# Fitting an antibody to a PARP-type domain

How can an antibody cover exposed hydrophobic side chains while satisfying the backbone groups and charges around them? That is the problem posed by the strands and neighboring helix of this PARP-type domain-containing protein from unclassified Candidatus Rokubacteria.

Target: MDLQALLLLIRDKLQDGRLPYESIARVWSSPSDGETCDACETRIAKDQSVTEVTLAGDSRGGAAIPFHVVCFQLWDAERRAV

Starting antibody Fv: VH: EVQLQESGPSLVKPSQTLSLTCSVTGDSITSDWVSWIRKFPGNKLEYMGYIKDGGGTYYHPSLKSRISITRDTSKNQHYLQLSSVTTEDTATYYCANKFLDYWGEGTLVTVSA VL: DIVLTQSPATLSVTPGDSVSLSCRASQSVGRVLHWYQQKSHESPRLLIKYAKTLESGIPSRFSGSGSGTDFTLSINSVETEDFGMYFCQQFNNFPETFGGGTKLEIK

Structure prediction before any mutation:
Amino acid sequence: MDLQALLLLIRDKLQDGRLPYESIARVWSSPSDGETCDACETRIAKDQSVTEVTLAGDSRGGAAIPFHVVCFQLWDAERRAV
Amino acid sequence: EVQLQESGPSLVKPSQTLSLTCSVTGDSITSDWVSWIRKFPGNKLEYMGYIKDGGGTYYHPSLKSRISITRDTSKNQHYLQLSSVTTEDTATYYCANKFLDYWGEGTLVTVSA
Amino acid sequence: DIVLTQSPATLSVTPGDSVSLSCRASQSVGRVLHWYQQKSHESPRLLIKYAKTLESGIPSRFSGSGSGTDFTLSINSVETEDFGMYFCQQFNNFPETFGGGTKLEIK
């Protein structure tokens, strides 16, 4: 997976609303149990970590949003740069 | 709001298995994740392990050979088993939610001959 | 394991003093660090999440700062109910770990 391609995907998903701009309310990282990353839409391998967040608003109804660690870091940085 | 409560014996003999139950109640239970944490005499905290929403279990490496975390989601109960205990396992045992913003009251377990 | 080193181990103060408690990580944890308060005979209580965000219901005299390896919990004008233990906890890396704690006690 190319890091530049991932960054462009995240920017595109922020622009069209597939990823949120809202502030983080709660965050946790743990070893993956096979969750699907909301940024890149691929499963997080069980030898990797998952970062899960809830949003300060209620656009996702309080549901935890799972990310690859790298995807989370890019999404967190990109949503704040706007 | 979520409430957690630990239960089980307060005294366990060396070499036996420590068994605790965590009962989860409340009107906003959105997760089957429970973590187990213990506090030793002298105020040191140890994150023992957890069971995630999907059922995967993750244990602190120092406990991996002796610990088992299981659950019964129909009862909203979670179970901790720690085998082959010694006096060094004397601690207050807590269960907590995924984000560690809701904790049980804790239960003191003493390991003594 | 990531080691969290809290200093000082004990901090003796008079109510009204302002204090800062340090937590240092053996490697970077970004901002993935919480602060907890634990009073005698009580369960830990979440104070600060994600290094800087005050938990709902926590008085504004508490604040958090830092990222990476160096983190600070500040209490402006300590009140008598603030005495007790303070722990930092990282959850950037498995296994998740706690600091050794700082005891805040009356002088």

All structures and binding changes here are computed, not measured in experiments. Residues are numbered sequentially along each chain, without a standard antibody scheme. Each design is compared with the parent sequence, the best so far.

## 1. Heavy-chain Y58M + F99D

Q: What does heavy-chain Y58M + F99D, in CDR-H2 and CDR-H3, do?

A: It is predicted to destabilize the complex severely and is discarded. Tyr58 originally rests against target Pro31, and Phe99 against target Arg26, Val27 and Trp28. Losing these rings may matter, but the variant cannot be placed reliably, and neither substitution is tested alone.

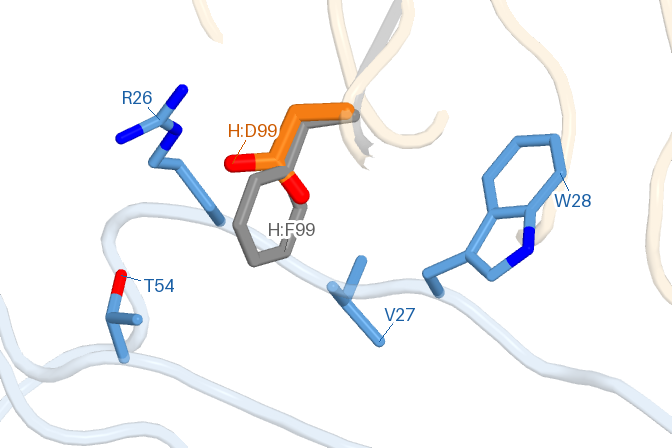
Heavy-chain F99D overlaid on the earlier pose near target Arg26, Val27 and Trp28, with the old side chain gray, the new orange and the target blue. Here and below, any dashes link polar atoms that lie close in one sampled model; only those that persist from model to model count as bonds in the text.

## 2. Heavy-chain Y58H + light-chain F91S

Q: How does heavy-chain Y58H + light-chain F91S, in CDR-H2 and CDR-L3, fare?

A: Predicted affinity is much higher, and this becomes the parent sequence. His58 keeps tyrosine's contact with target Pro31 and hydrogen-bonds to target Asp33 instead of Ser32. Where Phe91 lay against target Val27 and Trp28, Ser91 hydrogen-bonds to the Val27 and Ser29 backbone. A small residue may let the loop approach the strand, though the substitutions' contributions cannot be separated.

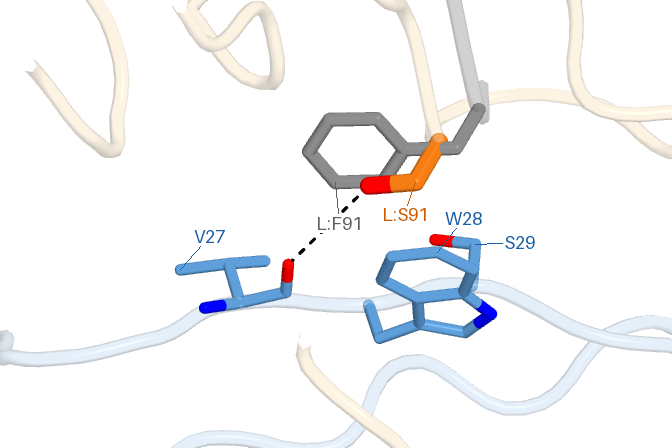
Light-chain F91S beside target Val27, Trp28 and Ser29.

## 3. Light-chain F94W

Q: What follows from light-chain F94W in CDR-L3?

A: The design is a poorer predicted binder and is dropped. Tryptophan extends phenylalanine's contact from target Pro31 to Ser30, but heavy-chain Lys52 loses its hydrogen bonds to both, gaining a salt bridge with target Asp33. That exchange may be unfavorable here.

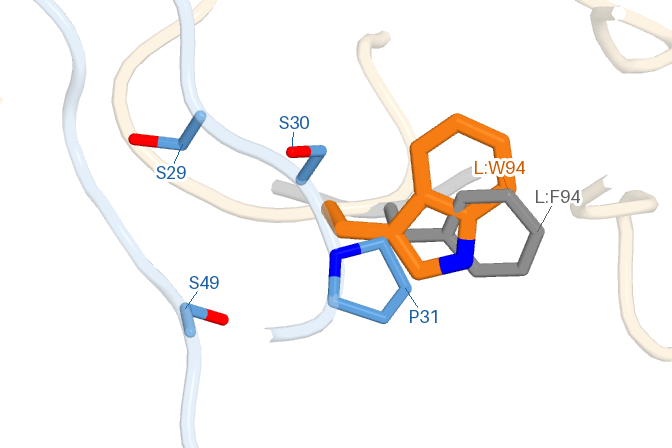
Light-chain F94W beside target Ser30 and Pro31.

## 4. Heavy-chain F99Y

Q: Does heavy-chain F99Y in CDR-H3 change anything?

A: Predicted binding is about the same, so Phe99 stays. Tyrosine still touches target Arg26, Trp28 and Thr54, though no longer Val27, and its hydroxyl finds no evident partner.

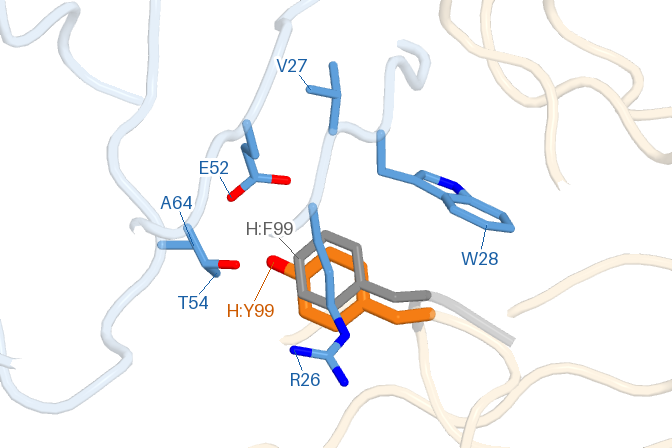
Heavy-chain F99Y among target Arg26, Val27, Trp28 and Thr54.

## 5. Light-chain S91W

Q: What is the effect of light-chain S91W?

A: The design is predicted to bind far more weakly, and Ser91 remains. Tryptophan preserves contact with target Trp28 and Ser29 but forfeits serine's hydrogen bond to the Val27 backbone. Heavy-chain Tyr47 also leaves target Trp28, suggesting that the bulky ring disturbs the fit.

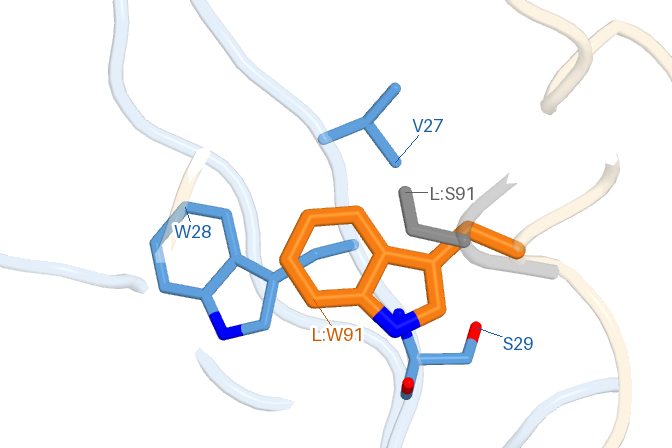
Light-chain S91W beside target Val27, Trp28 and Ser29.

## 6. Heavy-chain K52S + G56S

Q: How does heavy-chain K52S + G56S in CDR-H2 compare?

A: Predicted affinity is far lower, and neither is kept. Lys52 hydrogen-bonds to target Ser30 and Pro31 and forms a salt bridge with Glu35, whereas Ser52 only grazes Asp33. Ser56, like glycine, hydrogen-bonds to target Asp33. Lost reach and charge could be responsible, as could lost glycine flexibility.

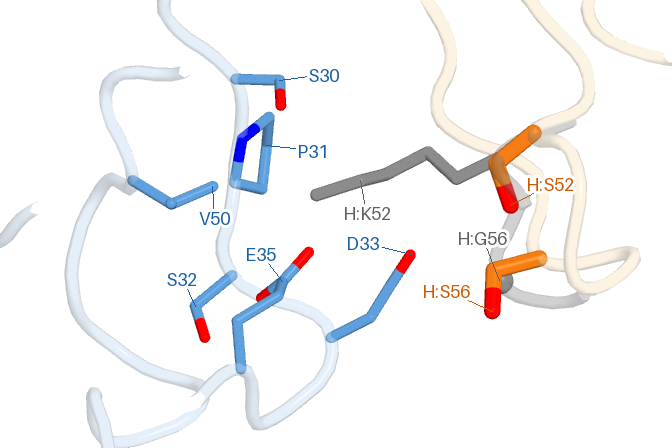
Heavy-chain K52S + G56S near target Ser30, Pro31, Asp33 and Glu35.

## 7. Light-chain N92L

Q: What happens with light-chain N92L in CDR-L3?

A: It is predicted to stabilize the complex and enters the parent sequence. Asparagine scarcely reaches target Ser29. Leucine nestles against Val69, Phe72 and Gln73 on the target helix, while its backbone hydrogen-bonds to target Thr51. Burying this largely hydrophobic patch probably explains the gain.

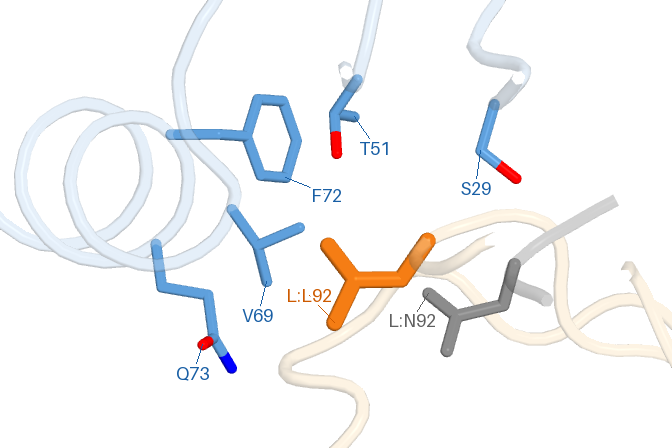
Light-chain N92L near target Thr51, Val69, Phe72 and Gln73.

## 8. Heavy-chain D101Q

Q: What comes of heavy-chain D101Q in CDR-H3?

A: The design is predicted to bind worse, so Asp101 stays. Aspartate forms a salt bridge with target Arg26. Neutral glutamine still touches that arginine but cannot balance its charge, the likely cost.

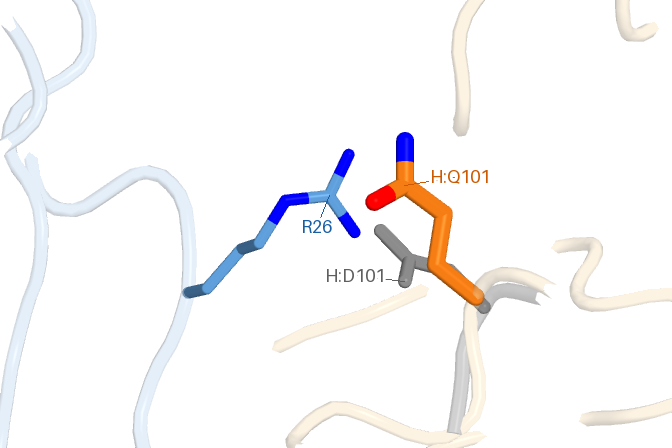
Heavy-chain D101Q at target Arg26, with the old binder overlaid on the new pose.

## 9. Light-chain S28T

Q: How does light-chain S28T in CDR-L1 fare?

A: Predicted affinity is essentially unchanged, and Ser28 is retained. Serine hydrogen-bonds to target Gln73, while threonine only brushes it, so this bond seems to contribute little.

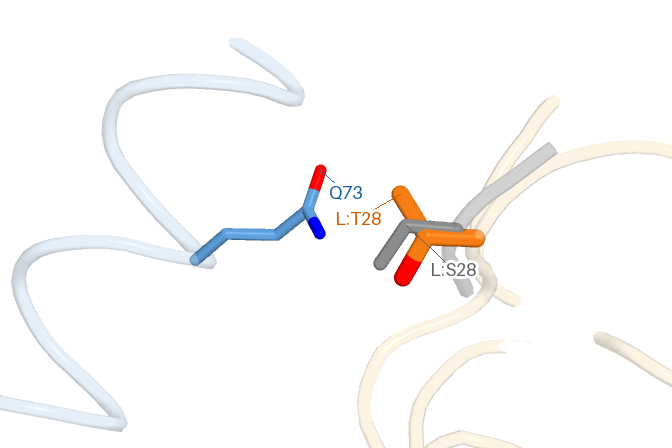
Light-chain S28T beside target Gln73.

## 10. Heavy-chain K52R

Q: What does heavy-chain K52R do?

A: The design is a comparable predicted binder, and Lys52 stays. By now lysine forms a salt bridge with target Asp33. Arginine gives that up and makes only marginal contact with target Glu52, so the bridge appears dispensable, at least while the positive charge remains.

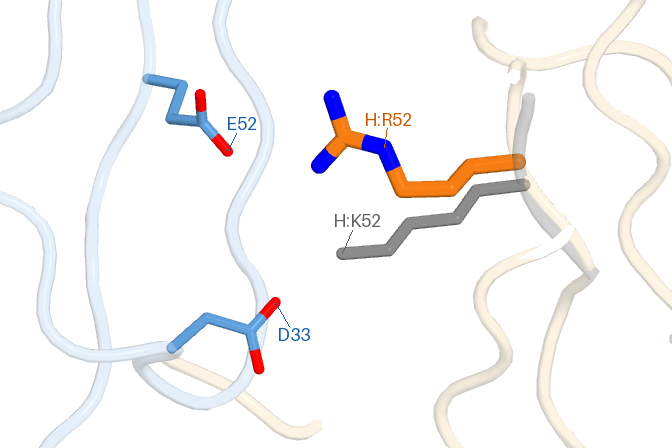
Heavy-chain K52R with target Asp33 and Glu52.

## 11. Heavy-chain D101E

Q: What is the result of heavy-chain D101E?

A: Predicted binding holds level, leaving the parent sequence unchanged. Glutamate preserves aspartate's salt bridge with target Arg26. Since similarly sized glutamine fares worse, charge seems to matter more than length.

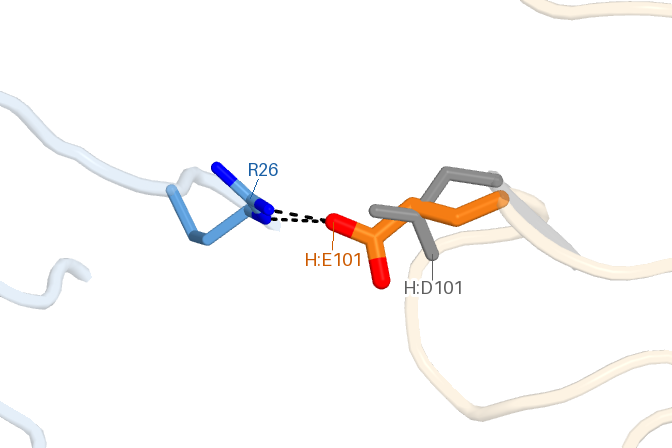
Heavy-chain D101E beside target Arg26.

## 12. Light-chain Y50P

Q: How does light-chain Y50P in CDR-L2 compare?

A: It is predicted to destabilize the complex and is set aside. Proline maintains tyrosine's contacts with target Ile24 and Val27 but has no hydroxyl to hydrogen-bond with Asp76. Light-chain Leu92 also loses target Thr51 and Gln73, so the cost may spread beyond this loop.

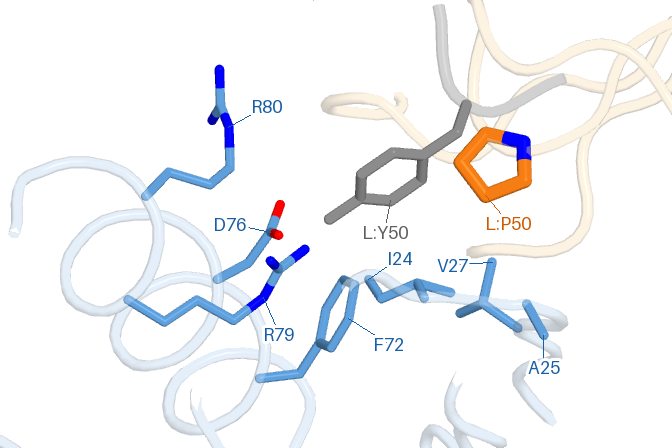
Light-chain Y50P near target Ile24, Val27 and Asp76.

## 13. Light-chain F94N

Q: What follows from light-chain F94N?

A: The design is a much poorer predicted binder, so Phe94 stays. Phenylalanine now lies along target Ser29, Ser30 and Pro31, its backbone hydrogen-bonding to Ser29 and Ser49. Asparagine keeps only Pro31, and light-chain Leu92 and Asn93 lose hydrogen bonds too. A large ring may hold this loop in place.

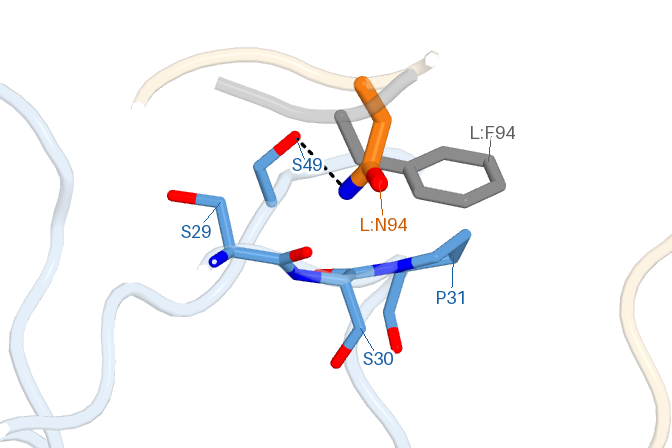
Light-chain F94N near target Ser29, Ser30, Pro31 and Ser49.

## 14. Light-chain S91H

Q: What happens with light-chain S91H?

A: Predicted affinity is lower, and serine is kept. Histidine touches target Trp28 and retains the backbone bonds to Ser29, but serine's bond to target Val27 disappears, as do light-chain Leu92's contacts with target Thr51 and Gln73. Even a polar ring seems too bulky here.

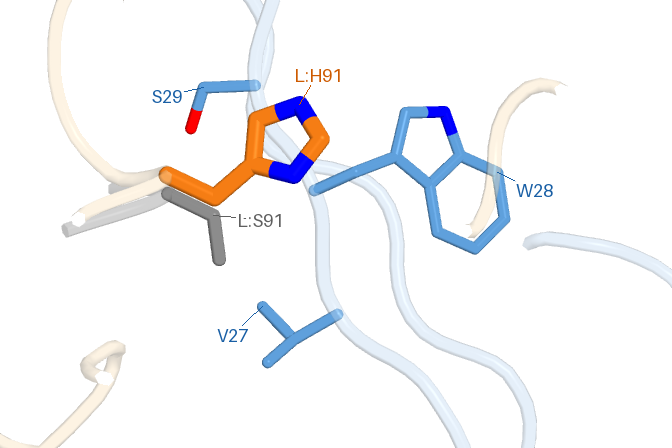
Light-chain S91H beside target Val27, Trp28 and Ser29.

## 15. Heavy-chain F99M + light-chain R31E

Q: How does heavy-chain F99M + light-chain R31E, in CDR-H3 and CDR-L1, fare?

A: The design is predicted to bind about equally well, and neither is adopted. Methionine covers target Arg26 and Trp28 as phenylalanine does. Glu31 replaces Arg31's like-charge encounter with target Arg80 with a salt bridge. The contacts do not explain why no gain follows, though the substitutions could offset each other.

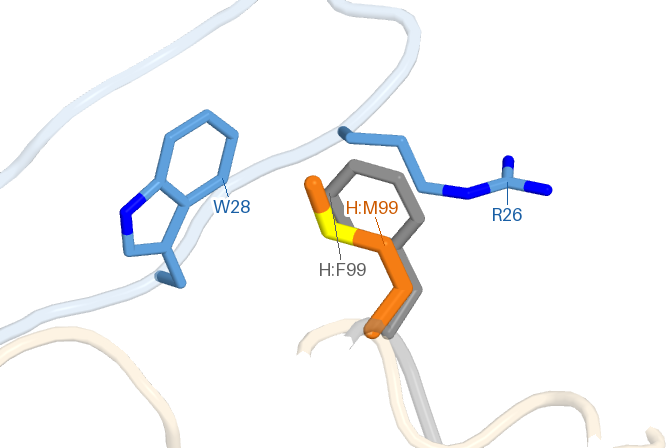
Heavy-chain F99M beside target Arg26 and Trp28.

## 16. Light-chain F94W

Q: What does light-chain F94W do in the current parent sequence?

A: The design is predicted to bind more tightly and becomes the parent sequence. Tryptophan keeps phenylalanine's contacts with target Ser29, Ser30, Pro31 and Ser49, and light-chain Glu96 gains a hydrogen bond to target Ser29. Only light-chain N92L distinguishes this from design 3, so Leu92 may seat the loop in a way that suits the larger ring.

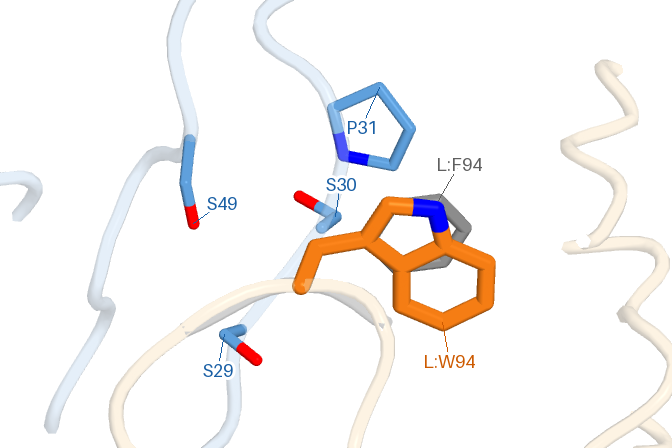
Light-chain F94W near target Ser29, Ser30, Pro31 and Ser49.

## 17. Light-chain W94Y

Q: What is the effect of light-chain W94Y?

A: The design is predicted to bind more weakly, so Trp94 stays. Tyrosine keeps the backbone hydrogen bonds but no longer lies against target Ser29. Bonds from light-chain Glu96 to target Ser29 and heavy-chain His58 to target Asp33 also vanish, suggesting that the smaller ring fills the site less well.

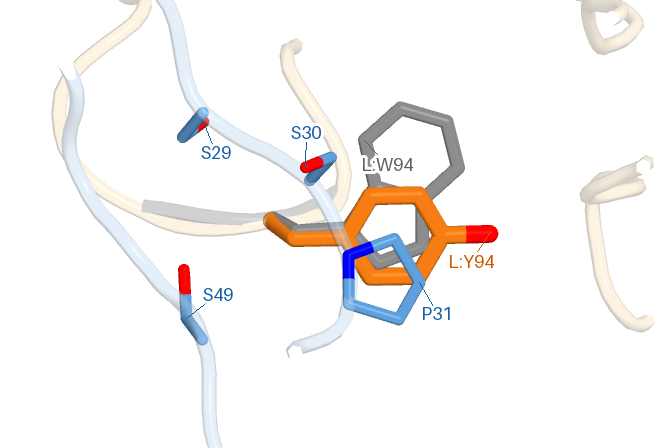
Light-chain W94Y near target Ser29, Ser30, Pro31 and Ser49.

## What this target wants

The best is design 16, carrying heavy-chain Y58H and light-chain F91S + N92L + F94W. It is predicted to bind far better than the starting antibody, with a confidently modelled interface.

Final sequence: VH: EVQLQESGPSLVKPSQTLSLTCSVTGDSITSDWVSWIRKFPGNKLEYMGYIKDGGGTHYHPSLKSRISITRDTSKNQHYLQLSSVTTEDTATYYCANKFLDYWGEGTLVTVSA VL: DIVLTQSPATLSVTPGDSVSLSCRASQSVGRVLHWYQQKSHESPRLLIKYAKTLESGIPSRFSGSGSGTDFTLSINSVETEDFGMYFCQQSLNWPETFGGGTKLEIK

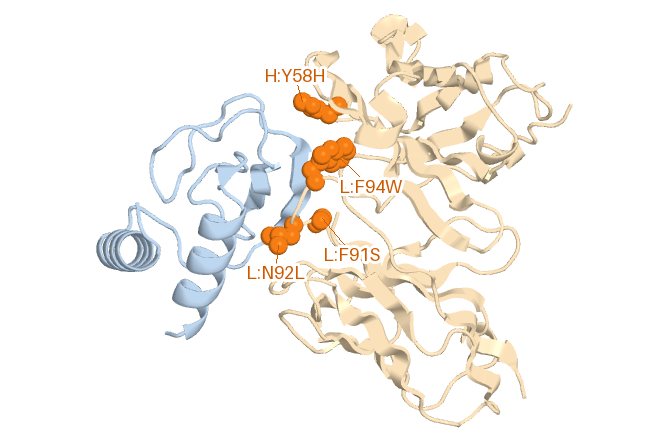
The final complex, with the target pale blue, the binder pale orange and side chains differing from the start as orange spheres.

The predictions favor a light-chain CDR-L3 fitted closely to the target's strand and helix. That means small, polar serine at 91 for the Val27 backbone, hydrophobic leucine at 92 for Val69 and Phe72 and, with that leucine present, tryptophan at 94 along Ser29 to Pro31. Light-chain Tyr50 supplies a hydroxyl for target Asp76.

On the heavy chain, they favor an acid at 101 for target Arg26, an aromatic or hydrophobic side chain at 99 against Trp28, and probably a long, basic one at 52. His58 suits target Pro31 and Asp33, though its separate contribution is unknown.

They disfavor rings at light-chain 91, asparagine at 94, proline at 50 and losing the charge at heavy-chain 101.